# Side-chain replacements in a minibinder against a DUF3221 protein

The target was a DUF3221 domain-containing protein from *Longimicrobium* sp., and the sequence used may represent a single domain of it.

Target sequence: MNRMWILLAAALAAGCGMPSAATLPDEAPSIEGTIQQSSAILAGRRILVEATTPVAGREPAAYITVLPGADVLAGSGETVVRASADELVAGARVRVWFTGPVAESLPVQATAGPVLILR

The 63-residue starting minibinder: MKTIPVDRDDYPTPEEMEAAAFEIFLERWLNGEIDDDEDEFYIEFEDDDGIWRFRFRWAGDRR

The two are predicted to dock like this:
């Protein structure tokens, strides 16, 4: 009887556990809509988001820089998990809360705090 | 500092200048070079043809 021992440690869990307090801001997102463009840049990723429903006094579109350390989450709003910035692709639906400076261009340019990918 | 001047040696398109303005300001802010107590800031590009000014504000709960 021939026995072959093939040990493939292919699906090893990384030393990272799930964060115990991944939460979203209580305030309304700065923009909620669909990613129209997404590209890798030196500072992380730049996405163009167009708002799904225009709201007076809110940005209809934004170019958003997602820095490498940004909190990228996915879920339905009440239950969220960490996600990869690689999921920030054209067609994805997102809620973005801005942080730091906002350039007053058309569209505005901003930096993401948390990003929620709606699944 | 309220206004950050920039020489426009390469004369990018308006779109490139707009993106550069954001990149310059963001980098300075990340490096701790911006006074967070100011309400708004400008970046100005200048050449022989004119001055282009880009206004910045803070996201969220700034005063």
């Amino acid at each position: 009887m021939n026995r072959m021992w093939i040990l493939l440690a292919a699906a090893l869990a990384a030393g990272c556990g799930m964060p115990s307090a991944a939460t979203l801001p209580d305030e309304a997102p700065s923009i909620e809509g669909t990613i129209q463009q997404s590209s890798a840049i030196l500072a992380g990723r730049r996405i163009l988001v167009e708002a799904t429903t225009p709201v007076a006094g809110r940005e209809p579109a934004a170019y958003i820089t997602v820095l490498p350390g940004a909190d990228v989450l996915a879920g339905s709003g009440e239950t969220v998990v960490r996600a990869s910035a690689d999921e920030l692709v054209a067609g994805a639906r997102v809620r973005v809360w801005f942080t730091g400076p906002v350039a007053e261009s058309l569209p505005v340019q901003a930096t993401a705090g948390p990003v929620l990918i709606l699944r | 500092m309220k206004t950050i001047p920039v020489d426009r040696d390469d004369y990018p398109t308006p779109e490139e200048m707009e993106a550069a303005a954001f990149e310059i300001f963001l980098e300075r802010w990340l490096n701790g070079e911006i006074d967070d107590d100011e309400d708004e800031f400008y970046i100005e590009f200048e050449d022989d043809d004119g001055i282009w000014r880009f206004r910045f504000r803070w996201a969220g709960d700034r005063r």

The site centred on the target's strands and loops from Phe98 to Thr111. The binder's second strand paired with this stretch through backbone hydrogen bonds to Val102 and Glu104, and its first helix lay against target residues including Leu67, Pro101 and Gln109. All structures and outcomes here were computed, and none was measured in an assay.

## The paired strand and the first helix

Step 1, R57N+D61N, was disfavored by the calculation relative to the starting design. Binder Arg57 had formed salt bridges with target Glu59 and Glu104. The shorter, neutral asparagine kept the backbone bond to Val102 and hydrogen-bonded to Glu104, but the salt bridges disappeared, as did the backbone pairing of binder Arg55 with Glu104. Binder position 61 made no lasting contact in either form. Lost charge pairing was a plausible cause, although the replacements were not separated.

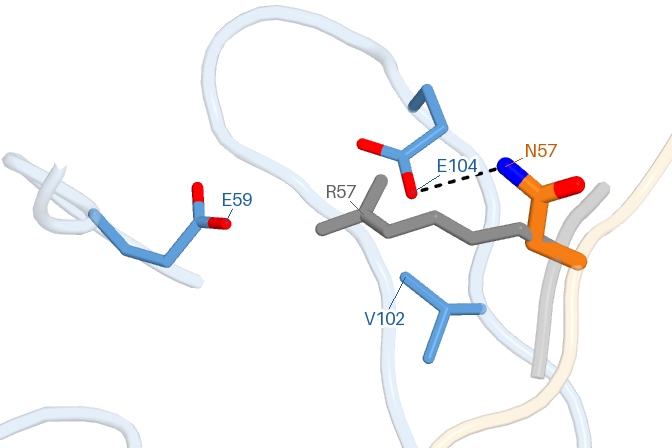
R57N is shown with the old side chain in gray, the new one in orange, and target Glu59, Val102 and Glu104 in blue. Here and below, any dashes link polar atoms that lie close in one sampled model; only those that persist from model to model count as bonds in the text.

In step 2, A19F was predicted to improve binding, and it became the best design so far. Alanine in the first helix had only grazed target Arg46 and Gln109, whereas phenylalanine rested against both and reached Tyr63. An aromatic ring can lie against tyrosine and the flat ends of arginine and glutamine side chains, so it probably covered surface that alanine left exposed. The gain came despite loss of the salt bridge from binder Arg57 to target Glu104.

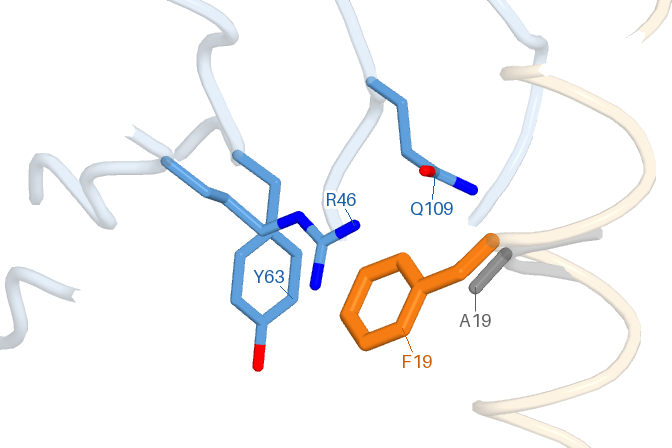
A19F is shown beside target Arg46, Tyr63 and Gln109.

## The binder's loops and second strand

The calculation favored I34V+D36P in step 3, and both replacements were carried forward. Neither loop position had a steady contact with the target before or after, so contacts did not explain the gain. Proline can stiffen a loop, but its contribution could not be distinguished from that of valine.

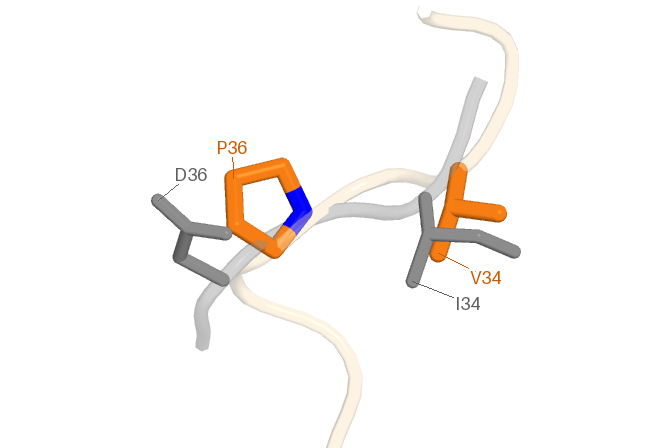
I34V+D36P is shown with no target residue near enough to draw.

Step 4 introduced W58P, which was predicted to impair binding greatly. Tryptophan in the second strand had covered target Gly100 and Pro101, where a glycine backbone and a proline ring offer a good seat for a broad aromatic face. Proline scarcely reached them, and binder Leu26 also lost contact with Pro101. New contacts from binder Trp29 to target Thr99 and Thr111 did not compensate. Proline may also have strained the strand.

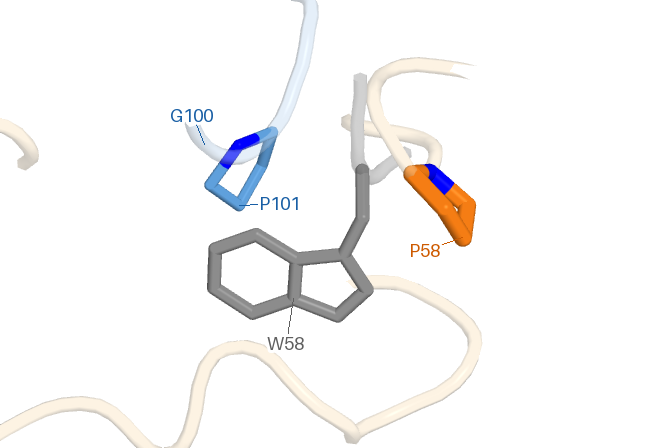
W58P is shown with target Gly100 and Pro101.

D48E, in step 5, was favored by the calculation and joined the best design so far. It lengthened a loop side chain by one methylene while keeping its charge. Neither residue engaged the target steadily, leaving the gain unexplained.

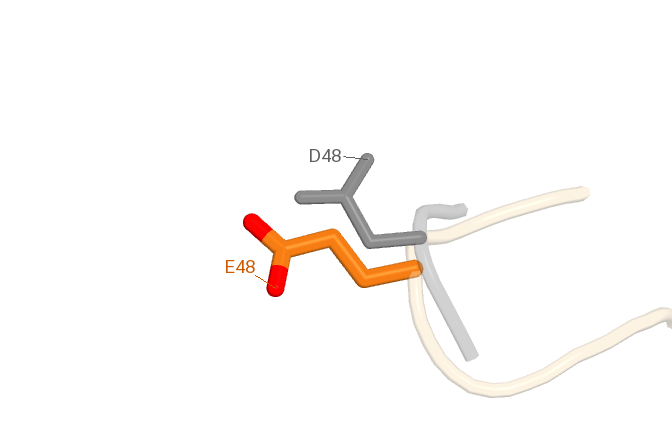
D48E is shown without target residues, none being close enough.

In step 6, R8E+F54M was predicted to impair binding. Methionine in the second strand reached target Ala103, whereas phenylalanine had made no stable contact. The charge reversal at binder position 8 lay in a loop that stayed out of steady contact. Either replacement could have affected the binder's own fold, and the added contact did not make the pair beneficial.

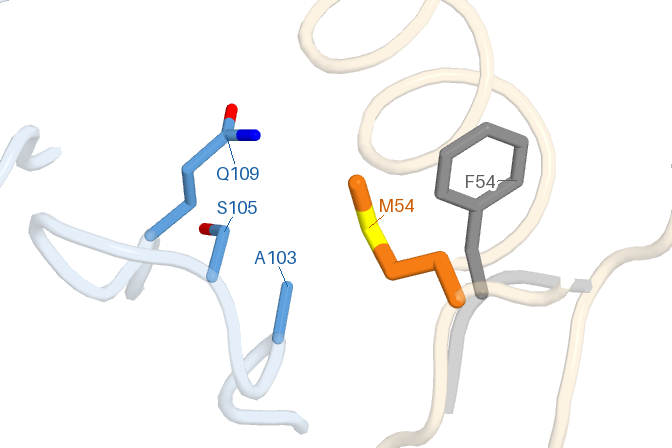
F54M is shown near target Ala103, Ser105 and Gln109.

Step 7 applied W58P to the design now carrying Glu48, and the calculation again strongly disfavored it. As before, position 58 largely withdrew from target Gly100 and Pro101, and binder Leu26 left Pro101. An added contact between binder Phe22 and target Ala103 brought no rescue.

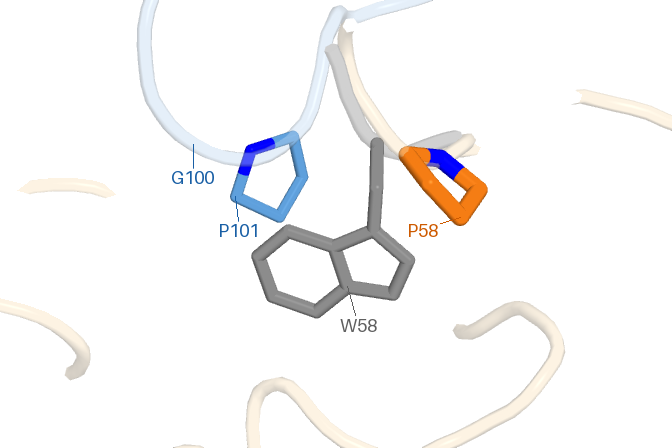
W58P is shown against target Gly100 and Pro101.

Y11F+F54M, in step 8, left predicted binding essentially unchanged and was not retained. Binder Met54 again met target Ala103, while loop position 11 had no steady contact with or without its hydroxyl. Comparison with step 6 pointed to R8E as the earlier liability, though only tentatively, because F54M was never tested alone.

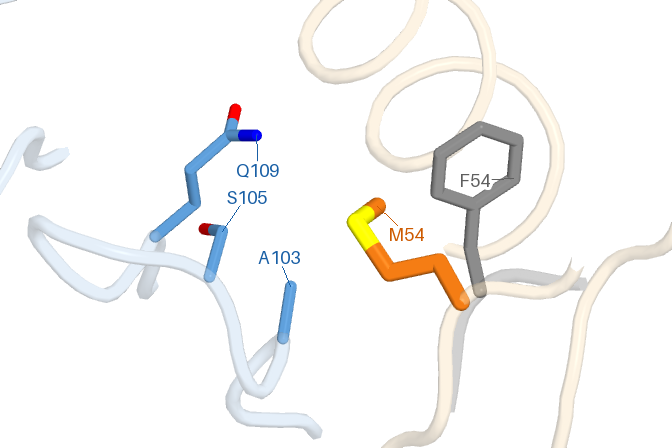
F54M is shown alongside target Ala103, Ser105 and Gln109.

## The aromatic contacts and the periphery

The calculation strongly disfavored F22N in step 9. Binder Phe22 had lain against target Gln109 and Ala110, but asparagine kept only Gln109. Along the same helix, Glu15 lost its hydrogen bond to target Tyr63, and Leu26 lost target Pro101. A small polar amide probably could not fill the space of the ring or seat the helix as well.

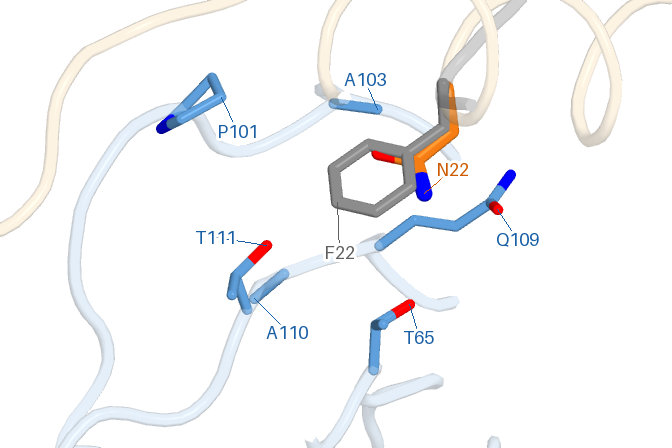
F22N is shown among target Thr65, Pro101, Ala103, Gln109, Ala110 and Thr111.

Step 10, W58V, was predicted to impair binding. Valine still touched target Gly100 but no longer reached Pro101. Because valine is hydrophobic and well suited to strands, the result suggested that tryptophan's broad surface mattered, and that backbone strain was not the whole explanation for proline.

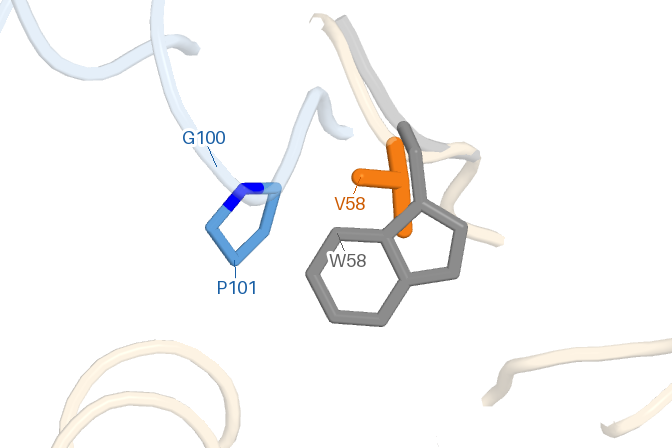
W58V is shown with target Gly100 and Pro101.

In step 11, K2L+E40G was heavily disfavored by the calculation. Neither loop position contacted the target consistently in either design, and binder Arg55 and Arg57 even gained salt bridges to target Glu104. The contacts therefore did not account for the loss. A less stable binder, with a flexible glycine or an exposed leucine, was one possibility.

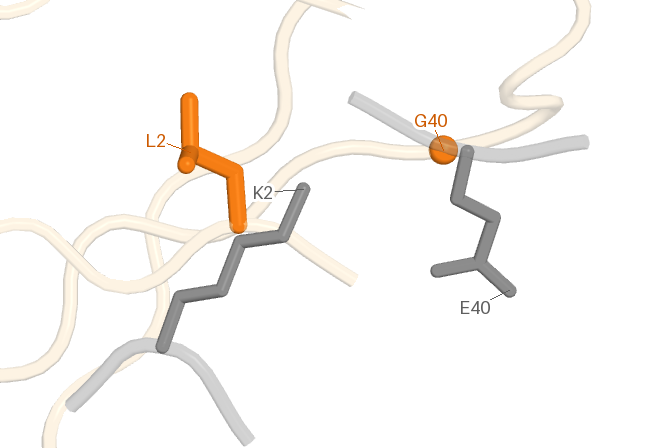
K2L+E40G is shown with the old binder laid onto the new pose and no target residue close enough to draw.

## The helix face and the adjoining strand

F19M+L30I was predicted to impair binding severely in step 12. Binder Met19 kept target Arg46 but gave up Tyr63 and Gln109, whereas Ile30 preserved leucine's contact with target Leu67. Binder Arg55 also lost its backbone pairing with target Glu104. Removal of the ring seemed the likelier cause, but β-branched isoleucine suits helices less well than leucine and may have contributed.

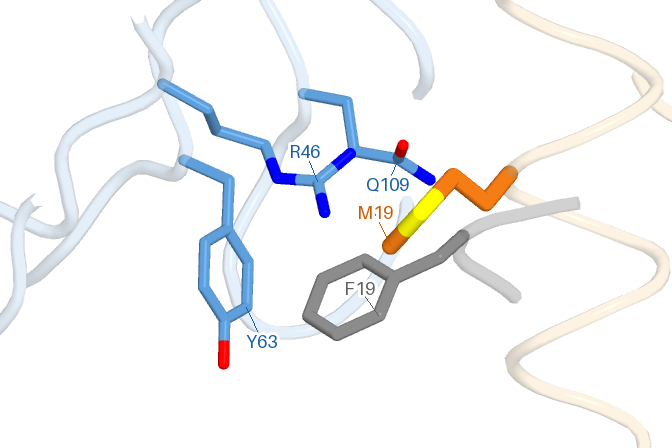
F19M is shown beside target Arg46, Tyr63 and Gln109.

Step 13 combined E15D+F22I and was strongly disfavored by the calculation. Previously, binder Glu15 had hydrogen-bonded to target Tyr63, and Phe22 had covered target Gln109 and Ala110. The variant could not be placed reliably on the target, so its contacts were unknown. Shorter reach at position 15 and loss of the ring at position 22 were both possible causes.

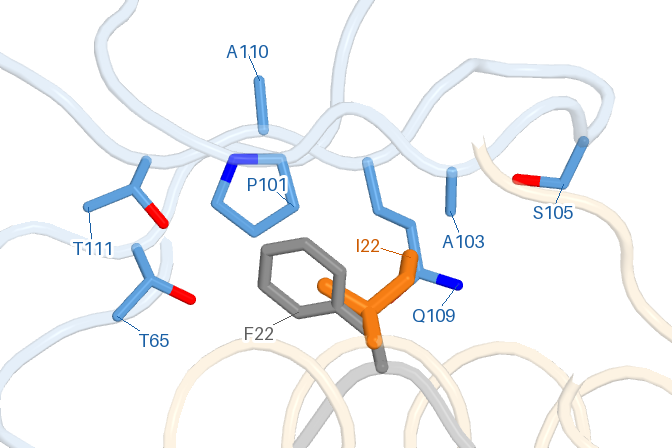
F22I is shown superposed on the earlier design's pose, with target Thr65, Pro101, Ala103, Ser105, Gln109, Ala110 and Thr111.

E18K, in step 14, was predicted to impair binding greatly. This helix position kept its backbone hydrogen bond to target Gln109, so the contacts offered no explanation. Reversing the charge may have upset electrostatics within the binder or across the interface.

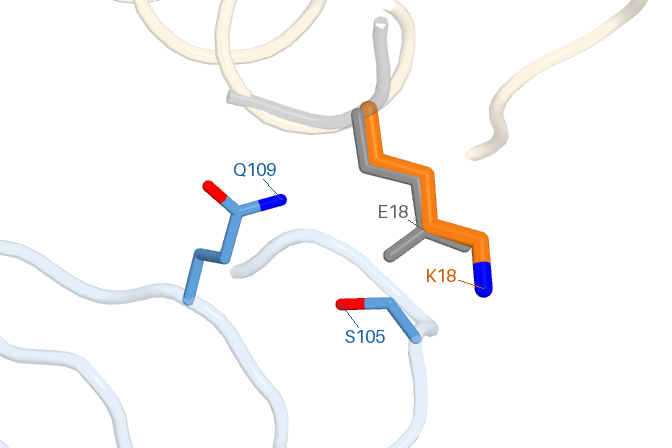
E18K is shown with target Ser105 and Gln109.

The calculation strongly disfavored F19M+W58S in step 15. This time methionine retained target Arg46, Tyr63 and Gln109, while serine only brushed Gly100 and lost Pro101. The outcome agreed with the other replacements of binder Trp58, although flexible methionine may also have fitted its partners less well than a ring.

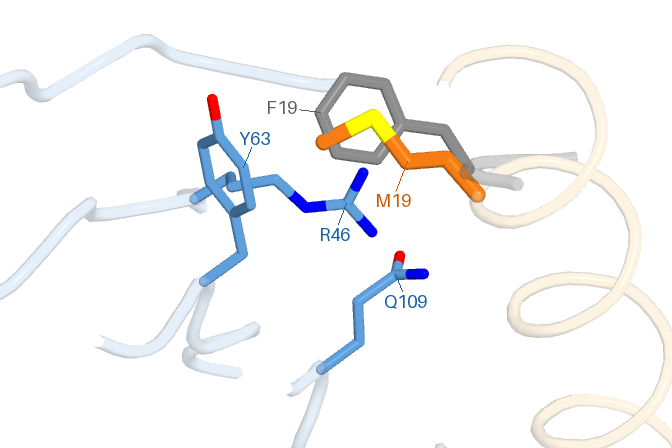
F19M is shown against target Arg46, Tyr63 and Gln109.

In step 16, F56I+W58K was predicted to impair binding by a wide margin. Binder Phe56 had contacted target Val102 and Ala103, and isoleucine shifted to Pro101 and Ala103. Lysine made only glancing contact with target Gly100 and Val102. A slender, charged chain was probably a poor substitute for tryptophan over Pro101, but the two effects were not isolated.

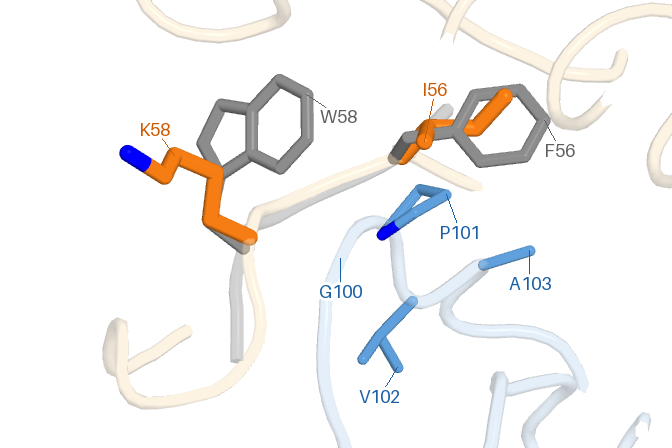
F56I+W58K is shown with target Gly100, Pro101, Val102 and Ala103.

Step 17, F22M, was disfavored by the calculation. Methionine touched target Gln109 and Ala110 just as phenylalanine had, so the identity of the partners did not explain the loss. The penalty was smaller than for asparagine, suggesting that hydrophobic bulk supplied part of the benefit and a rigid ring fitted better still.

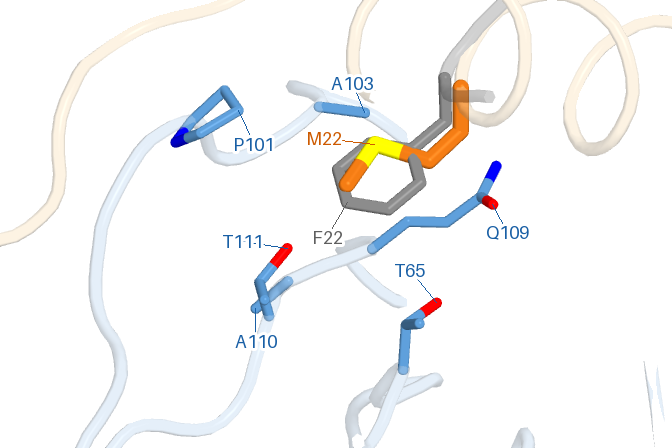
F22M is shown among target Thr65, Pro101, Ala103, Gln109, Ala110 and Thr111.

F19Q was predicted to impair binding greatly in step 18. Glutamine held on to target Arg46 but lost Tyr63 and Gln109, and binder Glu15 no longer hydrogen-bonded to Tyr63. A flexible polar chain apparently could not cover this patch as the ring had.

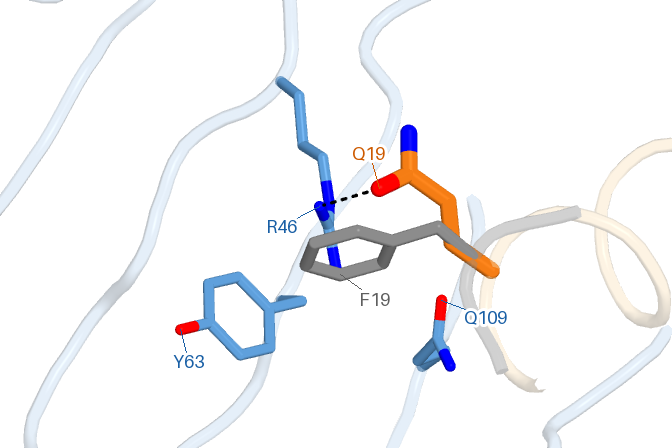
F19Q is shown beside target Arg46, Tyr63 and Gln109.

## The interface as a whole

The best design overall carried A19F+I34V+D36P+D48E. The calculation strongly favored it over the starting design, and its interface was predicted with confidence.

Final sequence: MKTIPVDRDDYPTPEEMEFAAFEIFLERWLNGEVDPDEDEFYIEFEDEDGIWRFRFRWAGDRR

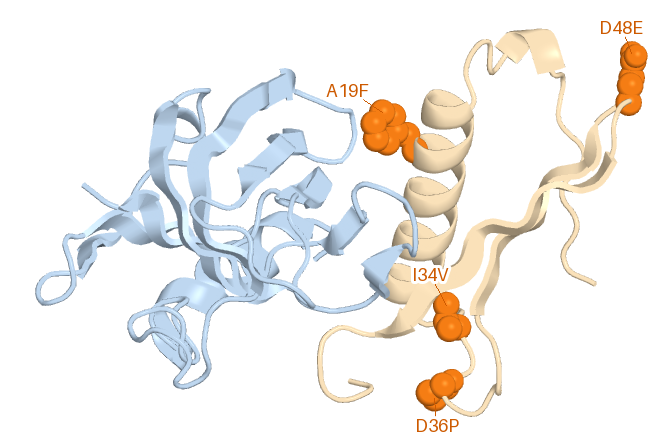
The final complex is shown with the target in pale blue, the binder in pale orange, and side chains that differ from the start as orange spheres.

Against this target, the predictions favored aromatic side chains at three binder positions: Phe19 against target Arg46, Tyr63 and Gln109; Phe22 against Gln109 and Ala110; and Trp58 over Gly100 and Pro101. Binder Phe25, Leu26 and Trp29 also surrounded Pro101, while the backbones of Arg55, Arg57 and Ala59 paired with target Glu104, Val102 and Gly100. The favored design kept glutamate at binder position 18, together with polar links from binder Glu15, Glu23 and Arg57 to target Tyr63, Arg46 and Glu59, respectively, although those links were not tested individually.

The predictions argued against exchanging the three aromatic residues for smaller, flexible or polar ones, and against lysine at position 18. Extra contacts or salt bridges elsewhere did not offset a lost ring. Loop replacements away from the target moved predicted binding in both directions, so those positions could not be assumed to be neutral.